# An antibody Fv modelled against ribonuclease T1

The target was ribonuclease T1: MQFTALFLSLVAVASAAPTELLSRDATTCGTVYYSASQVDSASQAACQYVQNGGTAGGSTYPHKYNNYEGFDFPVNGPYYEFPIKSGGAYTGGSPGADRVVINGNCDEAGVITHRGASGNNFVGCSGTS

The starting Fv, numbered sequentially along each chain, was: VH: EVKLVESGGGLVKLGGSLKLSCAASGFTFSDYMMSWVRQTPEKRLELVAAILSDGSRTYYPDTVKGLFTISRDNAKNTLYLQMSRLKSEDTALYYCTRDFPGGSDDSYDTYWGQGTSVTVSS VL: DIVLTQSTSSLSASLGDRVTITCRASQDVVDSLSWYQQRPDGTVKLLIYYAKYLASGVPSRFSGSGSGTDYSLTITNLEQEDIATYFCQQTFDPNSVTFGGGTKLEIK

All structures and changes in binding described here were predicted by computation, and none was measured.

## The flanking loops of VL and VH

With VL V30I, computed binding went up. Val30 in VL CDR1 had rested against target Tyr80, and isoleucine kept that contact while also reaching target Pro78. The extra carbon probably covered more of this nonpolar patch, and the mutation was carried forward.

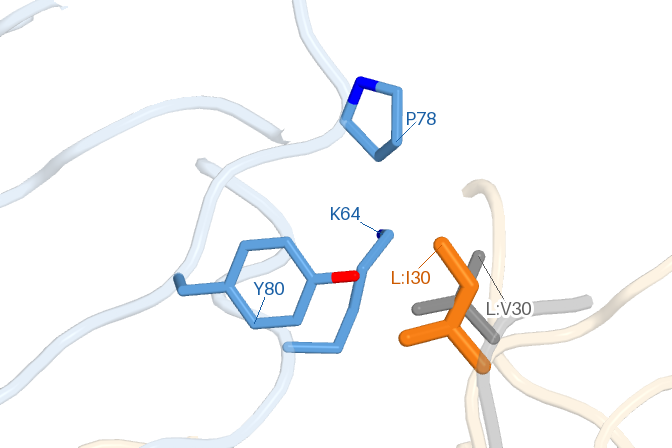
VL V30I beside target Lys64, Pro78 and Tyr80, with the old side chain in gray, the new one in orange and target residues in blue. In every panel, a dashed line is a polar contact in that particular model; the text goes by what most predictions agree on, which may be fewer bonds.

Combining VH R57T with VL Y50F was expected to reduce affinity sharply. In the CDR2 loops, VH Arg57 had hydrogen-bonded to the backbone of target Tyr68 and lain along Glu69 and Gly70, while VL Tyr50 had touched target Thr60 and hydrogen-bonded to His63. Threonine is much shorter than arginine, and phenylalanine lacks the hydroxyl, so either could have been responsible. The mutant could not be placed reliably on the target.

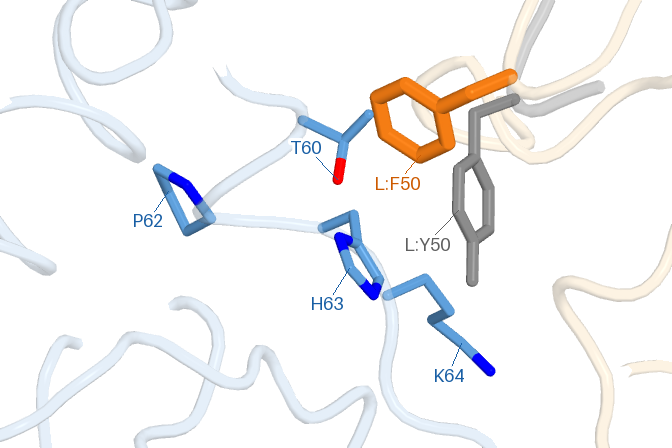
VL Y50F laid onto the earlier design's pose, near target Thr60, Pro62, His63 and Lys64.

## VH CDR3 and the neighbouring VL loops

VH D105E left computed binding essentially unchanged. The CDR3 aspartate had contacted target Pro95, whereas the longer glutamate approached the like charge of target Glu81. VH Phe100 lost its contact with target Asn120, and VH Gly103 its backbone hydrogen bond to Glu81. These apparent costs did not show in the outcome, and the mutation was not kept.

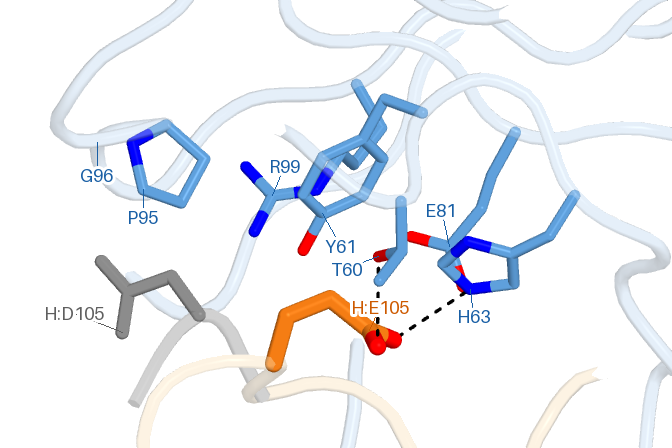
VH D105E with target Tyr61, Glu81, Pro95 and Arg99 among the surrounding residues.

When VH D105E was paired with VL P94L, computed binding went down. The glutamate now only grazed target Tyr61 and His114, while the leucine in VL CDR3 lay against target Tyr68 as the proline had. Since D105E alone had been neutral, the loss of proline's backbone rigidity was a plausible cause, by itself or in combination.

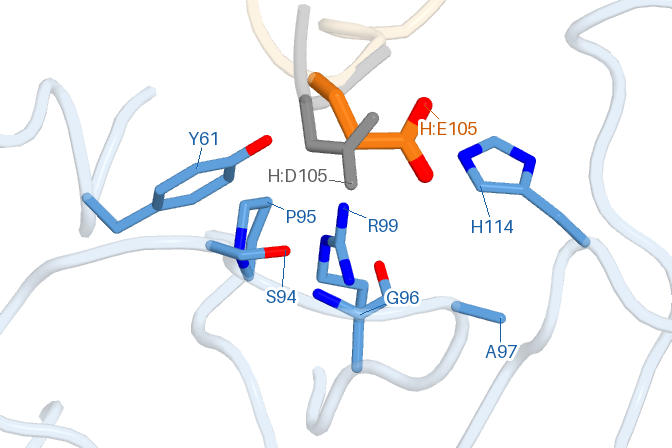
VH D105E in the double mutant, near target Tyr61, Pro95, Arg99 and His114.

A large drop in predicted affinity followed VH D105M. Methionine settled against target His63 instead of Pro95, and VL Tyr50 lost touch with target Thr60. Together with the tolerance of glutamate, this suggested that the position preferred an acid to a nonpolar chain.

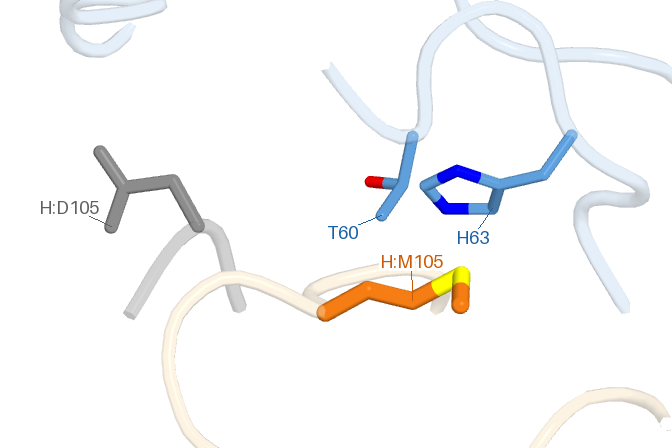
VH D105M near target Thr60 and His63, with the old binder laid onto the new pose.

VH G102I made no appreciable difference to computed binding. The CDR3 glycine had skimmed target Glu81, Asn120 and Phe122, and isoleucine made equally faint contact with target Asn66 and Tyr68. The links from VH Phe100 to target Asn120 and from VH Gly103 to target Glu81 disappeared. The added bulk evidently found no pocket, and glycine stayed.

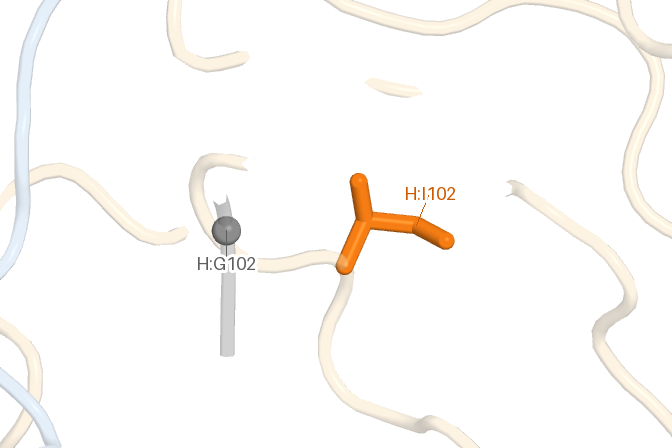
VH G102I, with the old binder laid onto the new pose and no target residue close enough to be drawn.

VH F100D was expected to reduce affinity greatly. Phenylalanine had leaned on target Asn120, and with aspartate no dependable binding mode emerged. That contact had been lost harmlessly in other mutants, so the ring may have mattered more for supporting CDR3 itself.

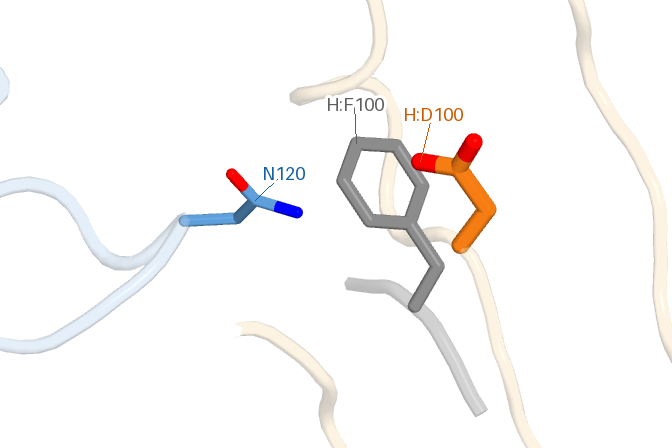
VH F100D beside target Asn120.

Computed binding also fell steeply with VL S32Y. The small CDR1 serine had only brushed target Lys64, and the mutant's position on the target was uncertain. There may have been too little room for an aromatic ring.

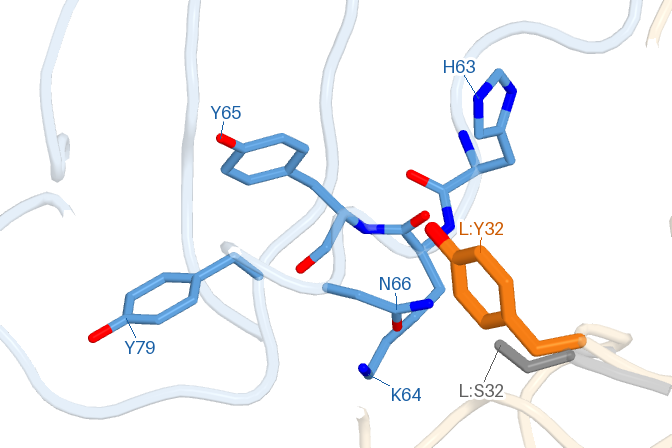
VL S32Y laid onto the earlier design's pose, near target His63, Lys64, Tyr65, Asn66 and Tyr79.

## The surfaces around target Tyr68 and Thr60

VH Y59F was expected to enhance affinity. The CDR2 tyrosine had both pressed against target Tyr68 and hydrogen-bonded to its backbone, and phenylalanine kept only the packing. Elsewhere, VL Ile30 gained contact with target Lys64, and VH Gly103 lost its bond to target Glu81. The hydroxyl may not have repaid the cost of removing it from water. This mutant became the best design so far.

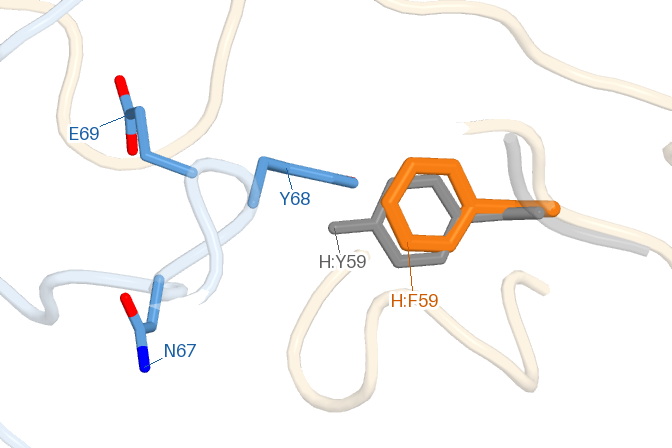
VH Y59F beside target Asn67, Tyr68 and Glu69.

For VH Y32M with VL Y50V, computed binding went down by a wide margin. In VH CDR1, methionine was as marginal to target Asn120 as tyrosine had been. Valine, however, gave up the packing of VL Tyr50 against target Thr60 and His63, along with the hydrogen bond to His63, and VL Tyr53 lost its bond to the backbone of target Ser59. The contacts pointed to the VL mutation, although it was not tested alone.

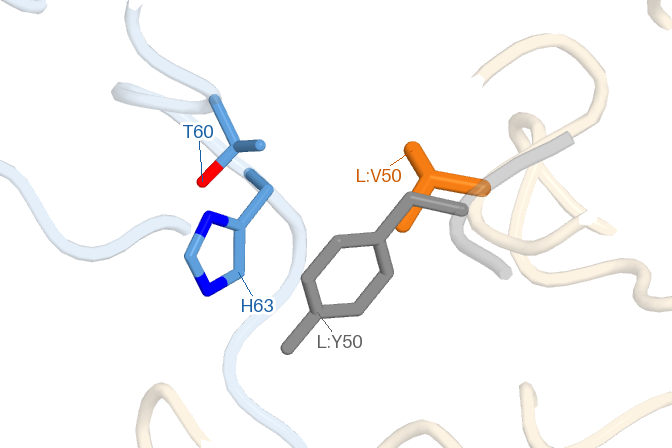
VL Y50V near target Thr60 and His63.

The pair VH D31T and VL Y53K was expected to reduce affinity severely. Threonine in VH CDR1 preserved the contact with target Gly119 but removed a charge. Lysine in VL CDR2 still met target Thr60, but without tyrosine's flat ring or its hydrogen bond to the backbone of target Ser59. The two effects could not be separated.

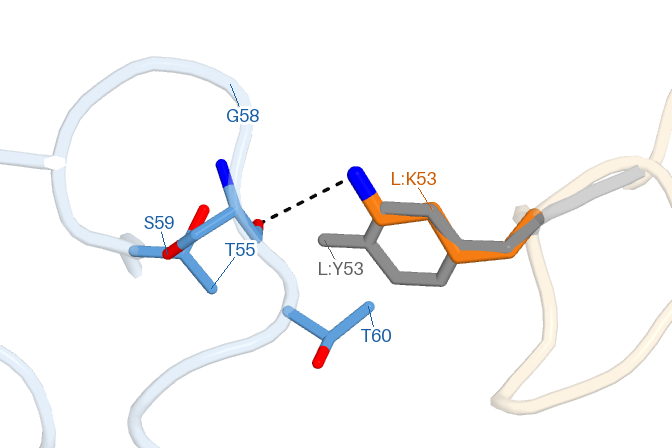
VL Y53K near target Thr55, Gly58, Ser59 and Thr60.

VL Y49R lowered computed binding. This framework tyrosine had lain just within reach of target Thr60, and arginine formed no lasting contact. VL Tyr53 gained packing against target Ser59, while VL Ile30 parted from target Lys64. Such small shifts did not clearly explain the decline.

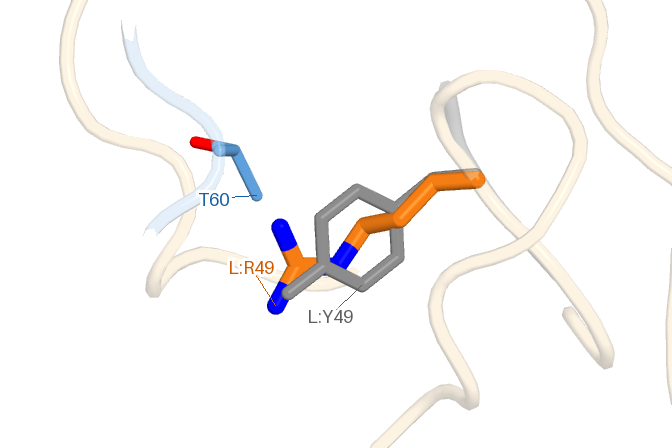
VL Y49R near target Thr60.

Computed binding went up when VH L52M and VH G103M were introduced together. In CDR2, methionine retained leucine's contact with target Tyr68 and extended to Glu69. In CDR3, the glycine had only fleetingly met target His63, Lys64 and Glu81, whereas methionine lay against Tyr68. Flexible nonpolar chains plausibly suited that ring.

The rest of the loop engaged as well: the backbone of VH Gly102 hydrogen-bonded to target Asn66, and VH Asp106 formed a hydrogen bond to target Tyr61 and a salt bridge with Arg99. VL Ile30 lost its contact with target Lys64. Neither mutation could be credited alone, and both entered the best design so far.

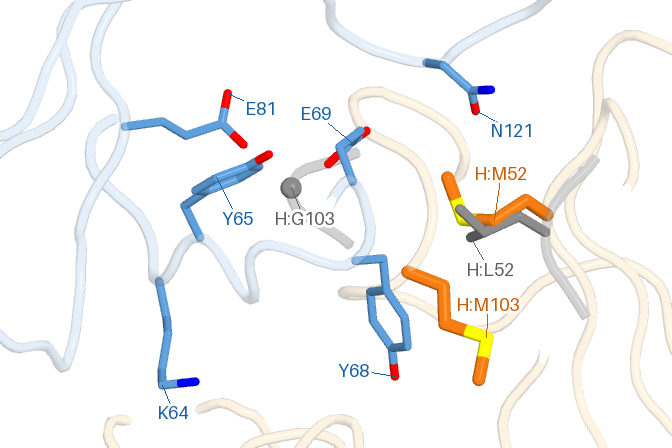
VH L52M and G103M with target Lys64, Tyr68, Glu69 and Glu81 among the surrounding residues.

VL Y49H was expected to reduce affinity substantially. Histidine grazed target Thr60 much as tyrosine had, and a distant backbone hydrogen bond from VH Asp31 to target Asn120 was lost. The direct contacts again explained little, but the results for arginine and histidine together suggested that tyrosine supported the adjoining loops.

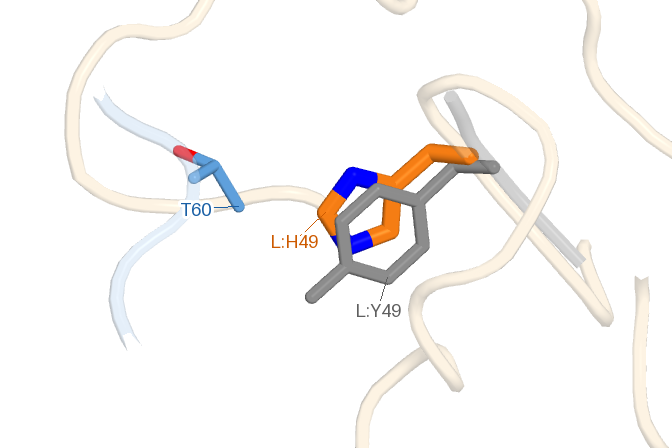
VL Y49H near target Thr60.

## VH CDR3 near target Arg99

With VH D106E, computed binding held steady. Glutamate preserved the salt bridge with target Arg99 but dropped the hydrogen bond to Tyr61, and VH Asp31 lost a backbone bond to target Asn120. The charge seemed to matter more than chain length, and aspartate was retained.

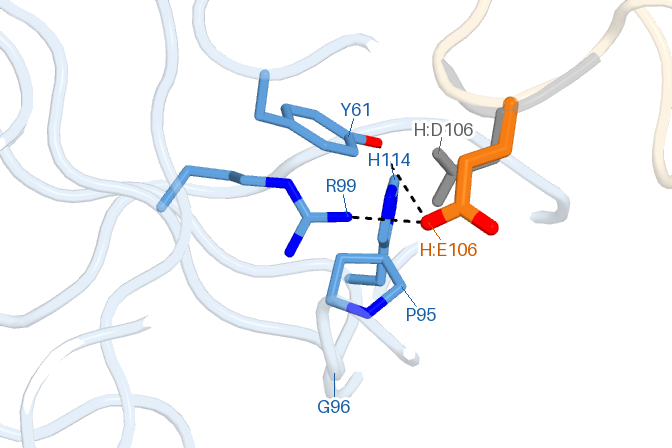
VH D106E near target Tyr61, Pro95, Arg99 and His114.

VH D105E combined with VL N95P sent computed binding far down. In the best design so far, VH Asp105 hydrogen-bonded to target Tyr61 and His114, lay against His114 and Phe122, and paired with Arg99 despite the nearby Glu81. Glutamate kept most of these interactions but lost His114. VL Tyr50 and VH Tyr108 both disengaged from target Thr60, and VH Asp31 lost a bond to target Asn120.

Neither residue at VL position 95 made sustained target contact, though proline could have distorted VL CDR3. Because Asp105 had acquired new partners, the earlier tolerance of glutamate could not be assumed, and the cause remained open.

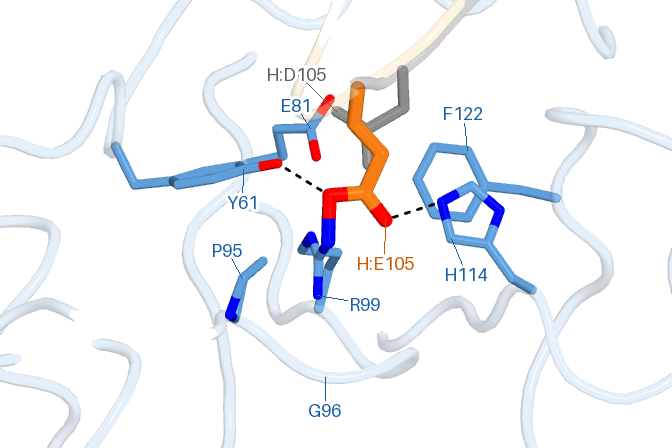
VH D105E near target Tyr61, Glu81, Arg99, His114 and Phe122.

VH D105Y with VH Y108W was expected to reduce affinity heavily. The new tyrosine touched target His114 and bonded to Tyr61 through the backbone, but could not pair with Arg99. Tryptophan lost the hydrogen bond that VH Tyr108 had made to target Thr60. The Fv shifted, separating VH Gly102, Met103 and Asp106 from target Asn66, Tyr68 and Tyr61, respectively. Lost charge and added bulk may both have contributed.

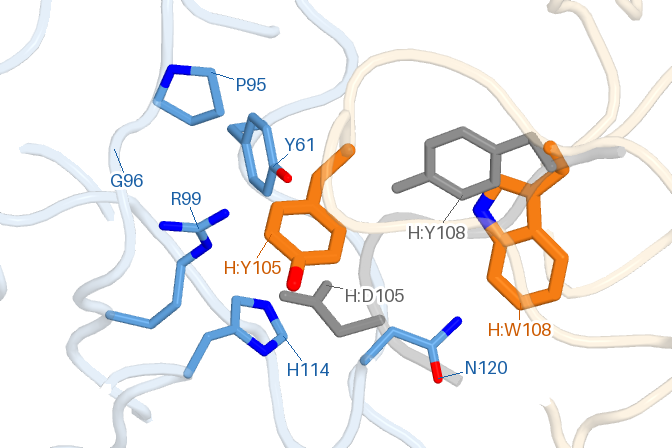
VH D105Y and Y108W near target Tyr61, Arg99 and His114, with the old binder laid onto the new pose.

## The interface as a whole

The best design overall carried VL V30I and VH L52M, Y59F and G103M. Its interface was modelled with confidence, and its predicted binding was far stronger than that of the starting Fv.

Its sequence was: VH: EVKLVESGGGLVKLGGSLKLSCAASGFTFSDYMMSWVRQTPEKRLELVAAIMSDGSRTFYPDTVKGLFTISRDNAKNTLYLQMSRLKSEDTALYYCTRDFPGMSDDSYDTYWGQGTSVTVSS VL: DIVLTQSTSSLSASLGDRVTITCRASQDVIDSLSWYQQRPDGTVKLLIYYAKYLASGVPSRFSGSGSGTDYSLTITNLEQEDIATYFCQQTFDPNSVTFGGGTKLEIK

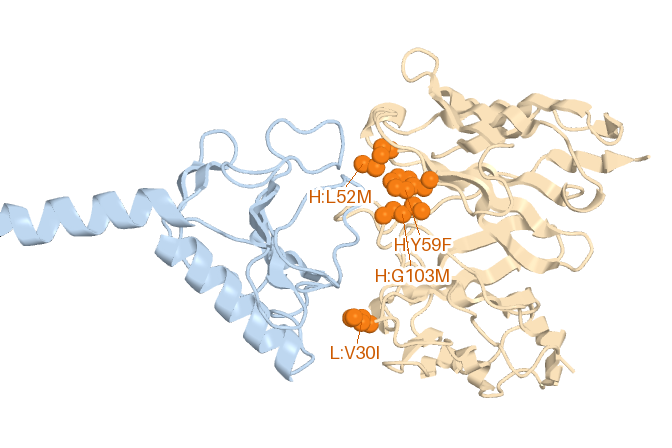
The final complex, with the target in pale blue, the binder in pale orange and side chains that differ from the start as orange spheres.

The predictions favored nonpolar side chains around target Tyr68, supplied by VH Met33, Met52, Phe59 and Met103 and VL Pro94, with VH Arg57 bonding to the target backbone. Isoleucine at VL position 30 suited target Pro78 and Tyr80. Near target Arg99 and Tyr61, acids were preferred at VH positions 105 and 106. The target stretch from Ser59 to His63 appeared to favor tyrosines that could pack or hydrogen-bond, at VL positions 50 and 53 and VH position 108, although these were only changed in pairs with other mutations.

The predictions argued against a bulky ring at VL position 32, an acid in place of VH Phe100, an uncharged residue at VH position 105, and replacement of VL Tyr49, despite its slight contact with the target.